The target is SepF, a bacterial cell division protein that helps organize the division ring at the membrane, here in a form from Frankiaceae that may be a single domain of the full protein. The binder is an antibody Fv, a heavy-chain and a light-chain variable domain. Computed interface predictions, not laboratory measurements, supply every structure and every outcome described here. Residues are numbered sequentially along each chain.

Target sequence: MSDDASPDEEALVFEVADYGDAHHAITAYRENGVVIVDYRAADEATQRRVADICTGASLARGFSPFRLATGVYFLTTGRFPTRTERQKFRD
Starting binder sequence: VH: QVQLKESGPGLVAPSQSLSITCTVSGFSLTSYAVNWVRQPPEKGLEWLGMIWDDGNTAYNSALKSRLSITKDNSKSQVFLKMNSLQTDDTARYYCAMSYSNTYFGYWGQGTLVTVSA VL: NIMMTQSPSSLAVSAGEKVTMSCKSSQSLSKSKLRSNYLAWYQQKPGQSPKLLIYWAKFQRSGVPDRFTGSGSGTDFTLTINSVQTEDLAVYYCHQFLRGHTFGGGTKLEIK

The predicted pose of the binder on its target:
Amino acid sequence: MSDDASPDEEALVFEVADYGDAHHAITAYRENGVVIVDYRAADEATQRRVADICTGASLARGFSPFRLATGVYFLTTGRFPTRTERQKFRD
Amino acid sequence: QVQLKESGPGLVAPSQSLSITCTVSGFSLTSYAVNWVRQPPEKGLEWLGMIWDDGNTAYNSALKSRLSITKDNSKSQVFLKMNSLQTDDTARYYCAMSYSNTYFGYWGQGTLVTVSA
Amino acid sequence: NIMMTQSPSSLAVSAGEKVTMSCKSSQSLSKSKLRSNYLAWYQQKPGQSPKLLIYWAKFQRSGVPDRFTGSGSGTDFTLTINSVQTEDLAVYYCHQFLRGHTFGGGTKLEIK
Repeated sequence: MSDDASPDEEALVFEVADYGDAHHAITAYRENGVVIVDYRAADEATQRRVADICTGASLARGFSPFRLATGVYFLTTGRFPTRTERQKFRD
Repeated sequence: QVQLKESGPGLVAPSQSLSITCTVSGFSLTSYAVNWVRQPPEKGLEWLGMIWDDGNTAYNSALKSRLSITKDNSKSQVFLKMNSLQTDDTARYYCAMSYSNTYFGYWGQGTLVTVSA
Repeated sequence: NIMMTQSPSSLAVSAGEKVTMSCKSSQSLSKSKLRSNYLAWYQQKPGQSPKLLIYWAKFQRSGVPDRFTGSGSGTDFTLTINSVQTEDLAVYYCHQFLRGHTFGGGTKLEIK
């Protein structure tokens, strides 16, 4: 069994520059059970706040966030990231 | 703060080539894609092509024979080259940032290119 | 090749009125499992570059006023401005990014 999903099963990616985008990523997490939050383009203070928000949202649902890379979280309610999802953020 | 800025020649004669540089800051070209979009005066937006974080490219099929997109990651620069210009290539040329092939979250101010004898 | 059709091509309204504009795609922009729609809306004010308003069909970009909402799914999408302000004078574009990238022809909004 391949761990690759088809392109139409990939989690939505939210490029987050500030709190408003983070809020929408969490909404998508509630709706879909999975989201990728990419905050690598945000400034350092915002990055710390987004990491905290993602951690809190994941913990509230009984999970820990999966860090795909520095500045990139995979939030889930059960499934692991696909190989494609993991590889896009390595290094 | 993500920023993109286009720099181009302004005026170009017909049949010549266009070269435009997009200089970026606030993000890495090894993490994000850059797209080129043009807008003729008083008209809509036309996607030209893109270069992914890994250097792969894609082009608008109607224009692909005339287009080349390259980049220099260390200089934070993306380059658009378009050959065989005609007057209907007169447009404002924009570069825009995306994660892979998704929506365009940040745009440059654009640079006007006029193709005129 | 996914074609995008916007309507109306232009309209004029008084400040405070509600505006609805349509964007239709020649193919569905949704993927069934996540029900995601690969559509964005941009605002372009006179003399400015486009600015992202709405992404994934329904989410407001940070800094976009609450009066802008996106809705719809599949092939039919709507941008709504609940109470138009004078600074909303612009051309509005939809954009599909499911297969390649295609913009609609735009809807020009004028304030009477």

The site on SepF mixes two kinds of surface. Target residues Leu12, Val13, Phe14, Ala17 and Phe89 offer hydrophobic contact, while Glu9, Glu10, Glu15, Asp18, Asp21, Glu31 and Asp38 make the surroundings strongly acidic. Arg40 and Lys88 are the basic exceptions. In the starting model, light-chain Trp56 and Phe59 cover the greasy patch around target Phe14, light-chain Lys58 and Arg61 pair with target Glu31 and Asp21, and heavy-chain Tyr32, Tyr99 and Tyr103 gather around target Glu15. Each variant below is compared with the parent sequence, meaning the best design found up to that point.

The first variant changes heavy-chain serine 31 to asparagine, in CDR-H1. With this substitution in place, the binder is predicted to outperform the parent sequence. Ser31 hydrogen-bonds to target Arg40; Asn31 keeps that bond and also lies against the arginine. Light-chain Lys33 loses its contact with target Glu9, evidently a tolerable cost. The likely reason is that asparagine is larger than serine yet still polar, so it meets Arg40 more fully. Asn31 joins the parent sequence.

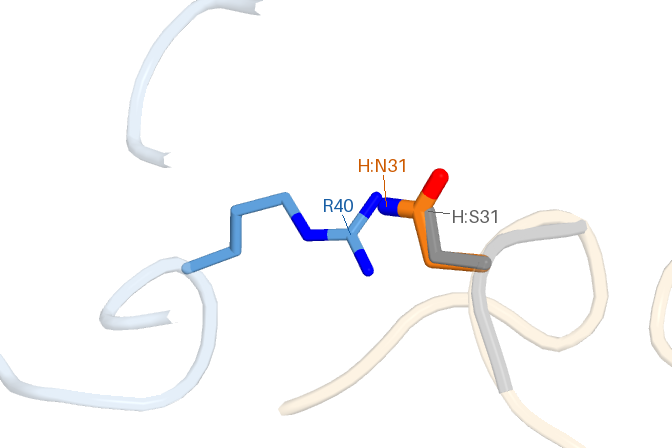
Heavy-chain serine 31 to asparagine beside target Arg40, with the old side chain in gray, the new one in orange and the target in blue. The close-ups each come from a single predicted structure, whose polar contacts are dashed; the description keeps to bonds found in a majority of the models.

The next variant pairs heavy-chain asparagine 31 to tyrosine with glycine 105 to aspartate, in CDR-H3. When the two are modeled together, the complex with the target is predicted to be strongly destabilized. In the parent, Asn31 holds Arg40 and Gly105 only grazes target Glu15; in the variant, neither new side chain can be placed reliably. Aspartate probably suits this spot poorly, because it brings a negative charge toward Glu15, but the pair cannot show how much each substitution contributes. The parent keeps Asn31 and Gly105.

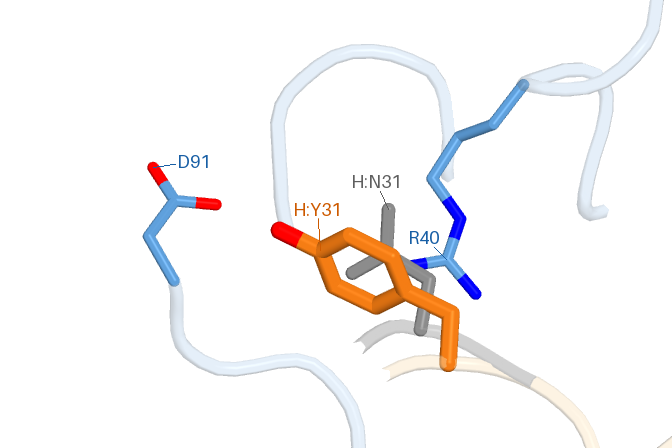
Heavy-chain asparagine 31 to tyrosine, shown with target Arg40 and Asp91.

Another pair changes heavy-chain serine 98 to aspartate, in CDR-H3, and light-chain arginine 61 to tyrosine, in CDR-L2. This variant is thought to leave the binder less able to bind the target. Ser98 has only a slight contact with target Glu15, whereas Arg61 hydrogen-bonds to the backbone of Glu15 and forms a salt bridge with Asp21. The model gives no dependable position for either replacement. Together they remove a positive charge and add a negative one on an acidic surface, which plausibly accounts for the loss, though not for its division between them. Neither is kept.

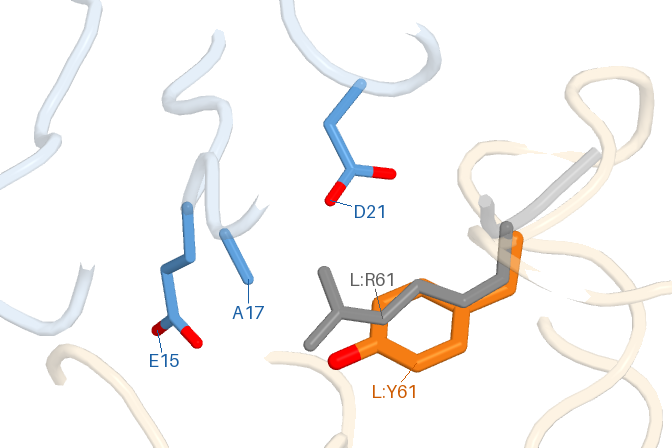
Light-chain arginine 61 to tyrosine, shown with target Glu15, Ala17 and Asp21.

Heavy-chain position 31 is then tested with a charged residue, asparagine 31 to glutamate. What this substitution produces, where the target is concerned, is weaker predicted binding. Yet the contacts look favorable: Glu31 of the heavy chain forms a salt bridge with target Arg40 and stays packed against it, and heavy-chain Tyr32 now touches Arg40 too. The contacts therefore do not explain the result, and they are a reminder that a new salt bridge does not guarantee a better prediction. Asn31 stays.

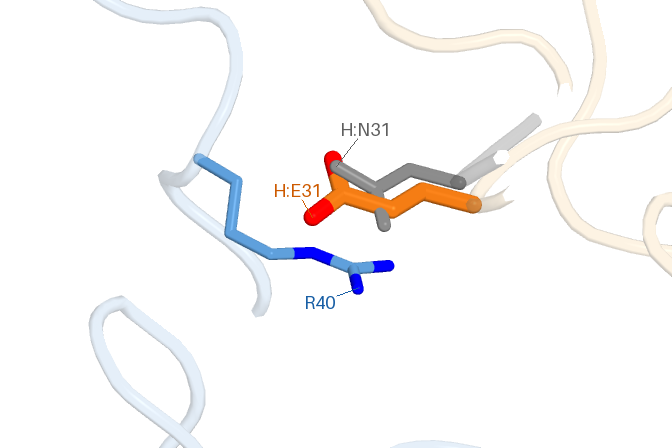
Heavy-chain asparagine 31 to glutamate, facing target Arg40.

In CDR-L1, light-chain arginine 35 is changed to phenylalanine. This form of the binder is predicted to grip the target about as tightly as the parent does. Arg35 makes only a glancing contact with target Asn32. Phe35 rests against target Glu31, and its backbone hydrogen-bonds to Asn32, while light-chain Lys33 regains its contact with Glu9. These additions bring no clear gain, perhaps because an aromatic ring finds little hydrophobic surface beside a glutamate and an asparagine. The parent sequence retains Arg35.

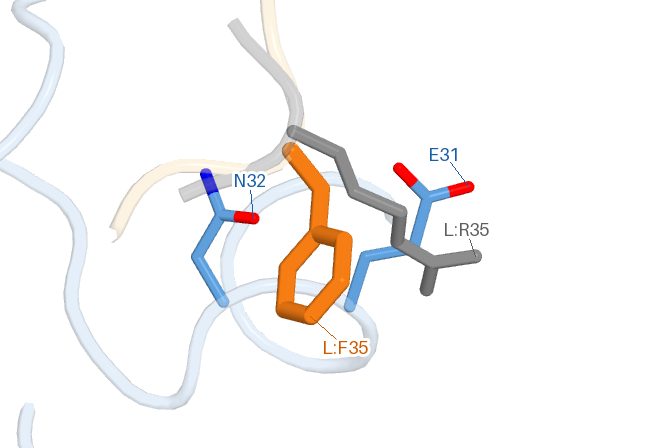
Light-chain arginine 35 to phenylalanine, next to target Glu31 and Asn32.

Two neighbors in CDR-H3 change together: heavy-chain serine 98 to phenylalanine and tyrosine 99 to phenylalanine. The double substitution may render the binder, relative to the parent sequence, less potent at binding the target, according to the prediction. Tyr99 lies against target Val13 and Phe89, and Ser98 sits at the edge of Glu15. Neither phenylalanine is placed with confidence. The change at 98 is the more drastic, a small polar residue giving way to a bulky aromatic one, so crowding is a possible cause; the pair alone cannot confirm it. Ser98 and Tyr99 remain.

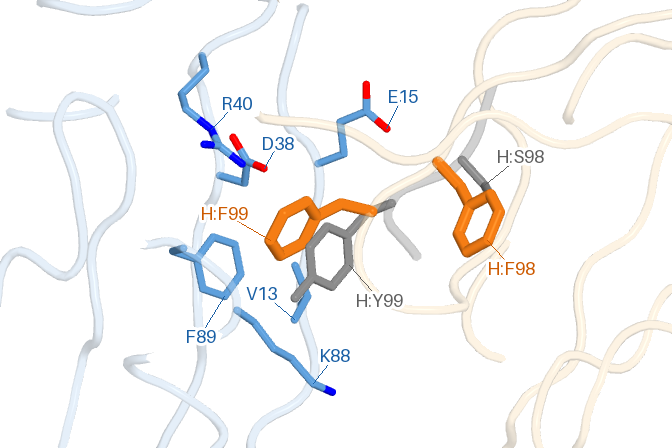
Heavy-chain serine 98 and tyrosine 99, both to phenylalanine, shown with target Val13, Glu15, Asp38, Arg40, Lys88 and Phe89.

At the start of CDR-H1, heavy-chain glycine 26 becomes glutamate. With this substitution in place, the binder is predicted to underperform the parent sequence. Gly26 has no more than a marginal contact with target Ala41, and the glutamate that replaces it has no well-defined position. A plausible reason is that the change adds bulk and negative charge near a largely acidic surface, with no clear partner to repay it. Gly26 is retained.

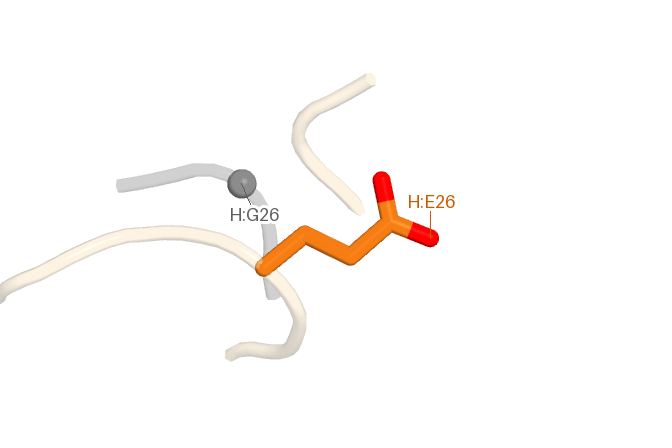
Heavy-chain glycine 26 to glutamate, with no target residue close enough to be drawn.

The following variant combines heavy-chain tyrosine 103 to valine, in CDR-H3, with light-chain serine 36 to glutamate, in CDR-L1. When both are modeled, the complex with the target is predicted to be greatly destabilized. Tyr103 hydrogen-bonds to the backbone of target Glu15 and lies against that residue; Ser36 touches target Leu12. Neither replacement is confidently positioned. Valine's side chain cannot hydrogen-bond, and glutamate sets a charge near a hydrophobic leucine, so either could contribute. The parent keeps both original residues.

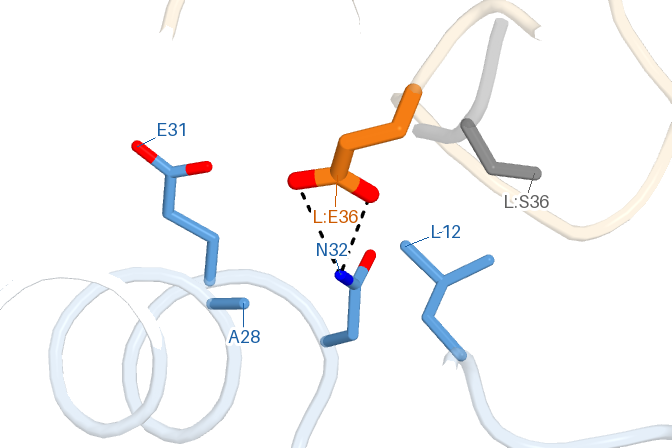
Light-chain serine 36 to glutamate, shown with target Leu12, Ala28, Glu31 and Asn32.

Heavy-chain tyrosine 32 to leucine, in CDR-H1, is next joined to light-chain tyrosine 55 to lysine, at a framework position bordering CDR-L2. This variant is thought to leave the binder far less able to bind the target. Tyr32 touches target Glu15, Asp38 and Ala41 and hydrogen-bonds to Asp38, while Tyr55 covers target Phe14 and hydrogen-bonds to Asp21. The model supports no firm placement for either new side chain. Each change gives up an aromatic ring, and leucine cannot replace the lost hydrogen bond, which may be part of the reason. Both tyrosines stay.

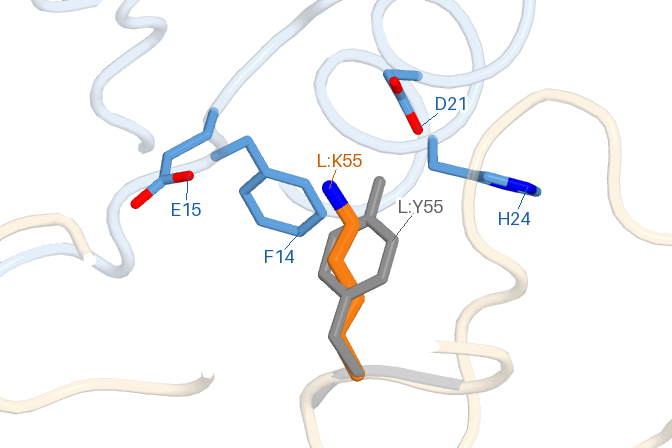
Light-chain tyrosine 55 to lysine, laid onto the earlier design's pose, with target Phe14, Glu15, Asp21 and His24.

Heavy-chain aspartate 54 to asparagine, in CDR-H2, is now combined with light-chain tyrosine 55 to isoleucine. What the pair produces, where the target is concerned, is tighter predicted binding. Position 54 has no steady target contact before or after. Ile55 still covers target Phe14 but gives up the hydrogen bond to Asp21. Elsewhere, heavy-chain Tyr103 gains a hydrogen bond to the backbone of Val13 and Tyr106 reaches Ala17, while light-chain Ser36 loses Leu12 and Phe59 loses His24. Isoleucine's hydrophobic character plausibly suits Phe14, but the pair does not reveal which substitution matters. Both enter the parent sequence.

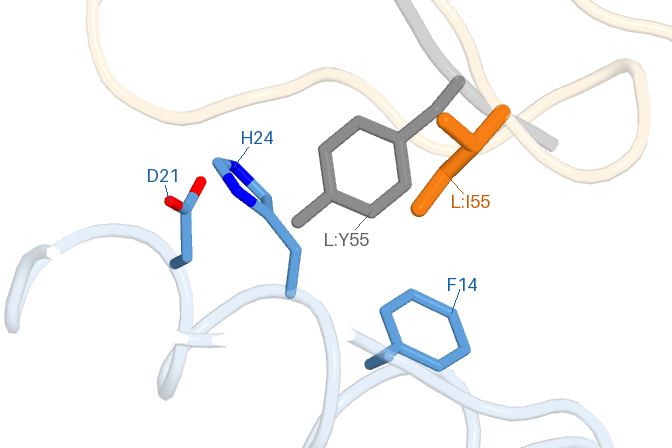
Light-chain tyrosine 55 to isoleucine, shown with target Phe14, Asp21 and His24.

Heavy-chain tyrosine 99 to phenylalanine returns, this time with glycine 105 to alanine. This form of the binder is predicted to grip the target much more tightly. Tyr99 contacts target Val13, Glu15 and Phe89, and its backbone hydrogen-bonds to Glu15. Phe99 gives up the Glu15 contacts but keeps Val13 and Phe89 and adds Lys88. Ala105, like Gly105, only skims Glu15. Meanwhile light-chain Arg61 hydrogen-bonds to the backbone of Glu15 and forms a salt bridge with its side chain, and Ser36 touches Leu12 again. A ring without a hydroxyl probably suits the hydrophobic pair Val13 and Phe89, though credit remains shared with Ala105. Both substitutions are carried forward.

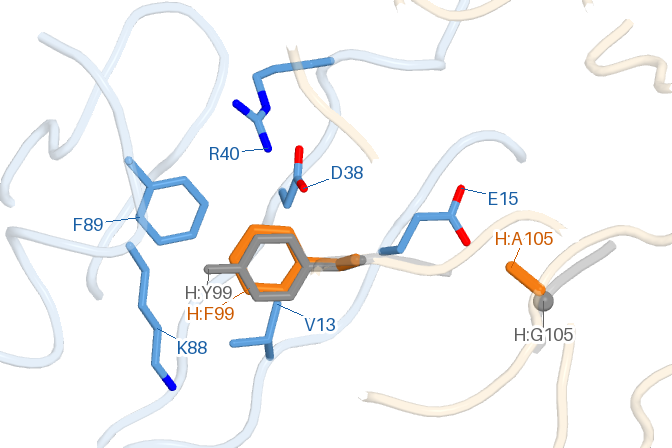
Heavy-chain tyrosine 99 to phenylalanine and glycine 105 to alanine, shown with target Val13, Glu15, Asp38, Arg40, Lys88 and Phe89.

Light-chain position 36 is revisited with serine 36 to methionine. The substitution may render the binder, relative to the parent sequence, less potent at binding the target, as modelled. Ser36 touches target Leu12; Met36 touches Leu12 and Asn32 as well. More contact accompanies a poorer prediction, and the listed contacts do not say why. Ser36 stays.

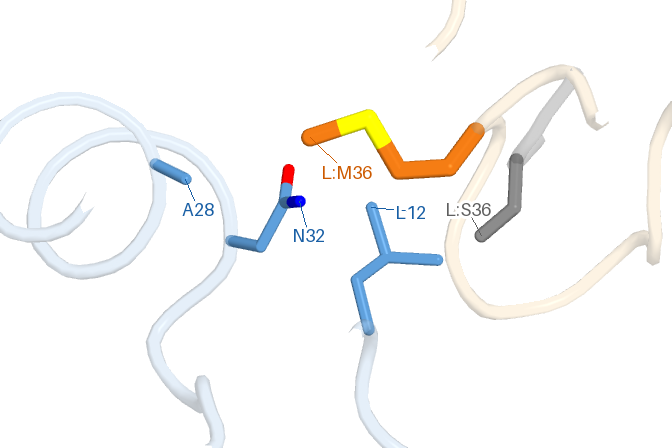
Light-chain serine 36 to methionine, near target Leu12, Ala28 and Asn32.

Two light-chain substitutions follow together: isoleucine 55 back to tyrosine, and arginine 61 to alanine. With both in place, the binder is predicted to underperform the parent sequence by a wide margin. Tyr55 recovers its hydrogen bond to target Asp21, but Ala61 has no steady contact where Arg61 had engaged both Glu15 and Asp21. The whole pose shifts, and heavy-chain Met97 and Tyr106 lose Glu15 and Ala17. Removing a positive charge from between two acids is a likely contributor. Ile55 and Arg61 are retained.

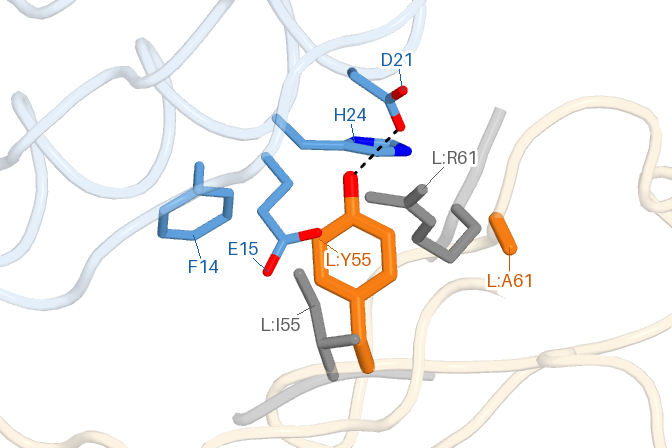
Light-chain isoleucine 55 to tyrosine and arginine 61 to alanine, shown with target Phe14, Glu15, Asp21 and His24.

Light-chain isoleucine 55 to tyrosine is also modeled alone. The complex with the target is predicted to be destabilized, though less severely than with the arginine removed as well. Tyr55 again covers Phe14 and hydrogen-bonds to Asp21, and heavy-chain Tyr32, Phe99 and Tyr103 gain contacts with Glu15. Against that, Arg61 loses its salt bridge with Glu15, and Met97 and Tyr106 lose their target contacts. Apparently a purely hydrophobic side chain serves better beside Phe14 than one that also bonds to Asp21. Ile55 stays.

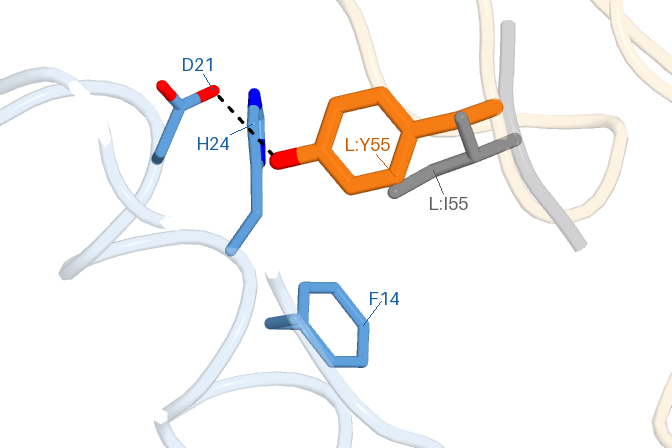
Light-chain isoleucine 55 to tyrosine, shown with target Phe14, Asp21 and His24.

In CDR-L3, light-chain leucine 98 is changed to tyrosine. This variant is thought to leave the binder about as able to bind the target as before. Neither Leu98 nor Tyr98 has a steady target contact, and the only listed difference is that light-chain Leu34 now touches target Glu9. A position this far from the target would be expected to have little influence. Leu98 remains in the parent sequence.

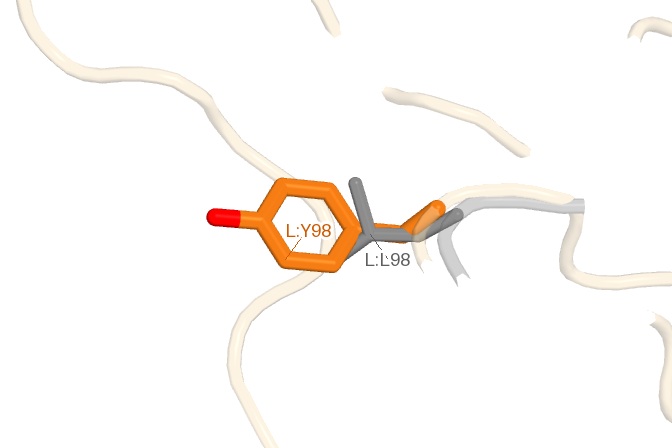
Light-chain leucine 98 to tyrosine, with no target residue close enough to be drawn.

The best design is therefore the one reached with phenylalanine 99 and alanine 105. It carries heavy-chain Asn31, Asn54, Phe99 and Ala105 and light-chain Ile55, and it is predicted to be far better than the starting binder, with a confidently modeled interface.

Best binder sequence: VH: QVQLKESGPGLVAPSQSLSITCTVSGFSLTNYAVNWVRQPPEKGLEWLGMIWDNGNTAYNSALKSRLSITKDNSKSQVFLKMNSLQTDDTARYYCAMSFSNTYFAYWGQGTLVTVSA VL: NIMMTQSPSSLAVSAGEKVTMSCKSSQSLSKSKLRSNYLAWYQQKPGQSPKLLIIWAKFQRSGVPDRFTGSGSGTDFTLTINSVQTEDLAVYYCHQFLRGHTFGGGTKLEIK

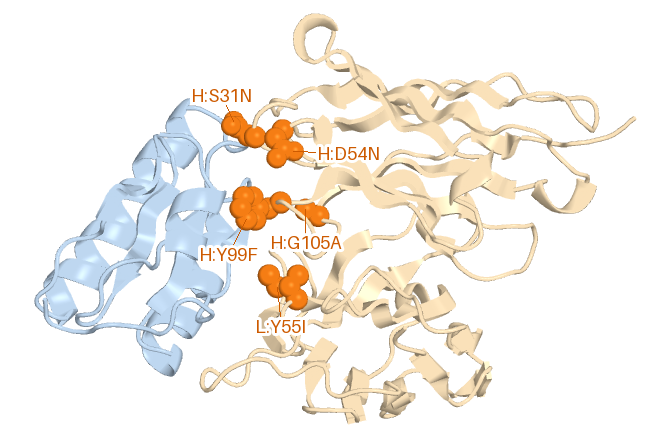
The whole complex, with the target in pale blue, the binder in pale orange and the side chains that differ from the start as orange spheres.

What the predictions favor for this target is a hydrophobic core framed by polar and positively charged contacts. Light-chain Trp56 and Phe59 cover Leu12, Phe14 and their neighbors, and position 55 beside them favors isoleucine over tyrosine, a preference seen when that change is made alone. Heavy-chain position 99 wants an aromatic ring against Val13 and Phe89. Phenylalanine does well there alongside Ala105 but not alongside Phe98, so its neighbors matter.

Around that core, light-chain Lys58 and Arg61 answer the target's acids. Both variants lacking Arg61 fare worse, and removing it deepens the loss seen with Tyr55 alone. Heavy-chain position 31 favors a modest polar residue, asparagine, against Arg40; glutamate is worse despite its salt bridge. Heavy-chain Tyr32 and Tyr103 appear worth keeping for their hydrogen bonds to Asp38 and to the backbone of Glu15, although each was replaced only in company with another change. Light-chain position 36 favors small serine over methionine.

The main thing to avoid is added negative charge: every variant that introduces an aspartate or glutamate is predicted to be worse, though several carry a second change. Bulk at heavy-chain position 98 is also suspect, but untested alone. Light-chain positions 35 and 98 tolerate the one substitution tried at each, so they offer freedom rather than gain.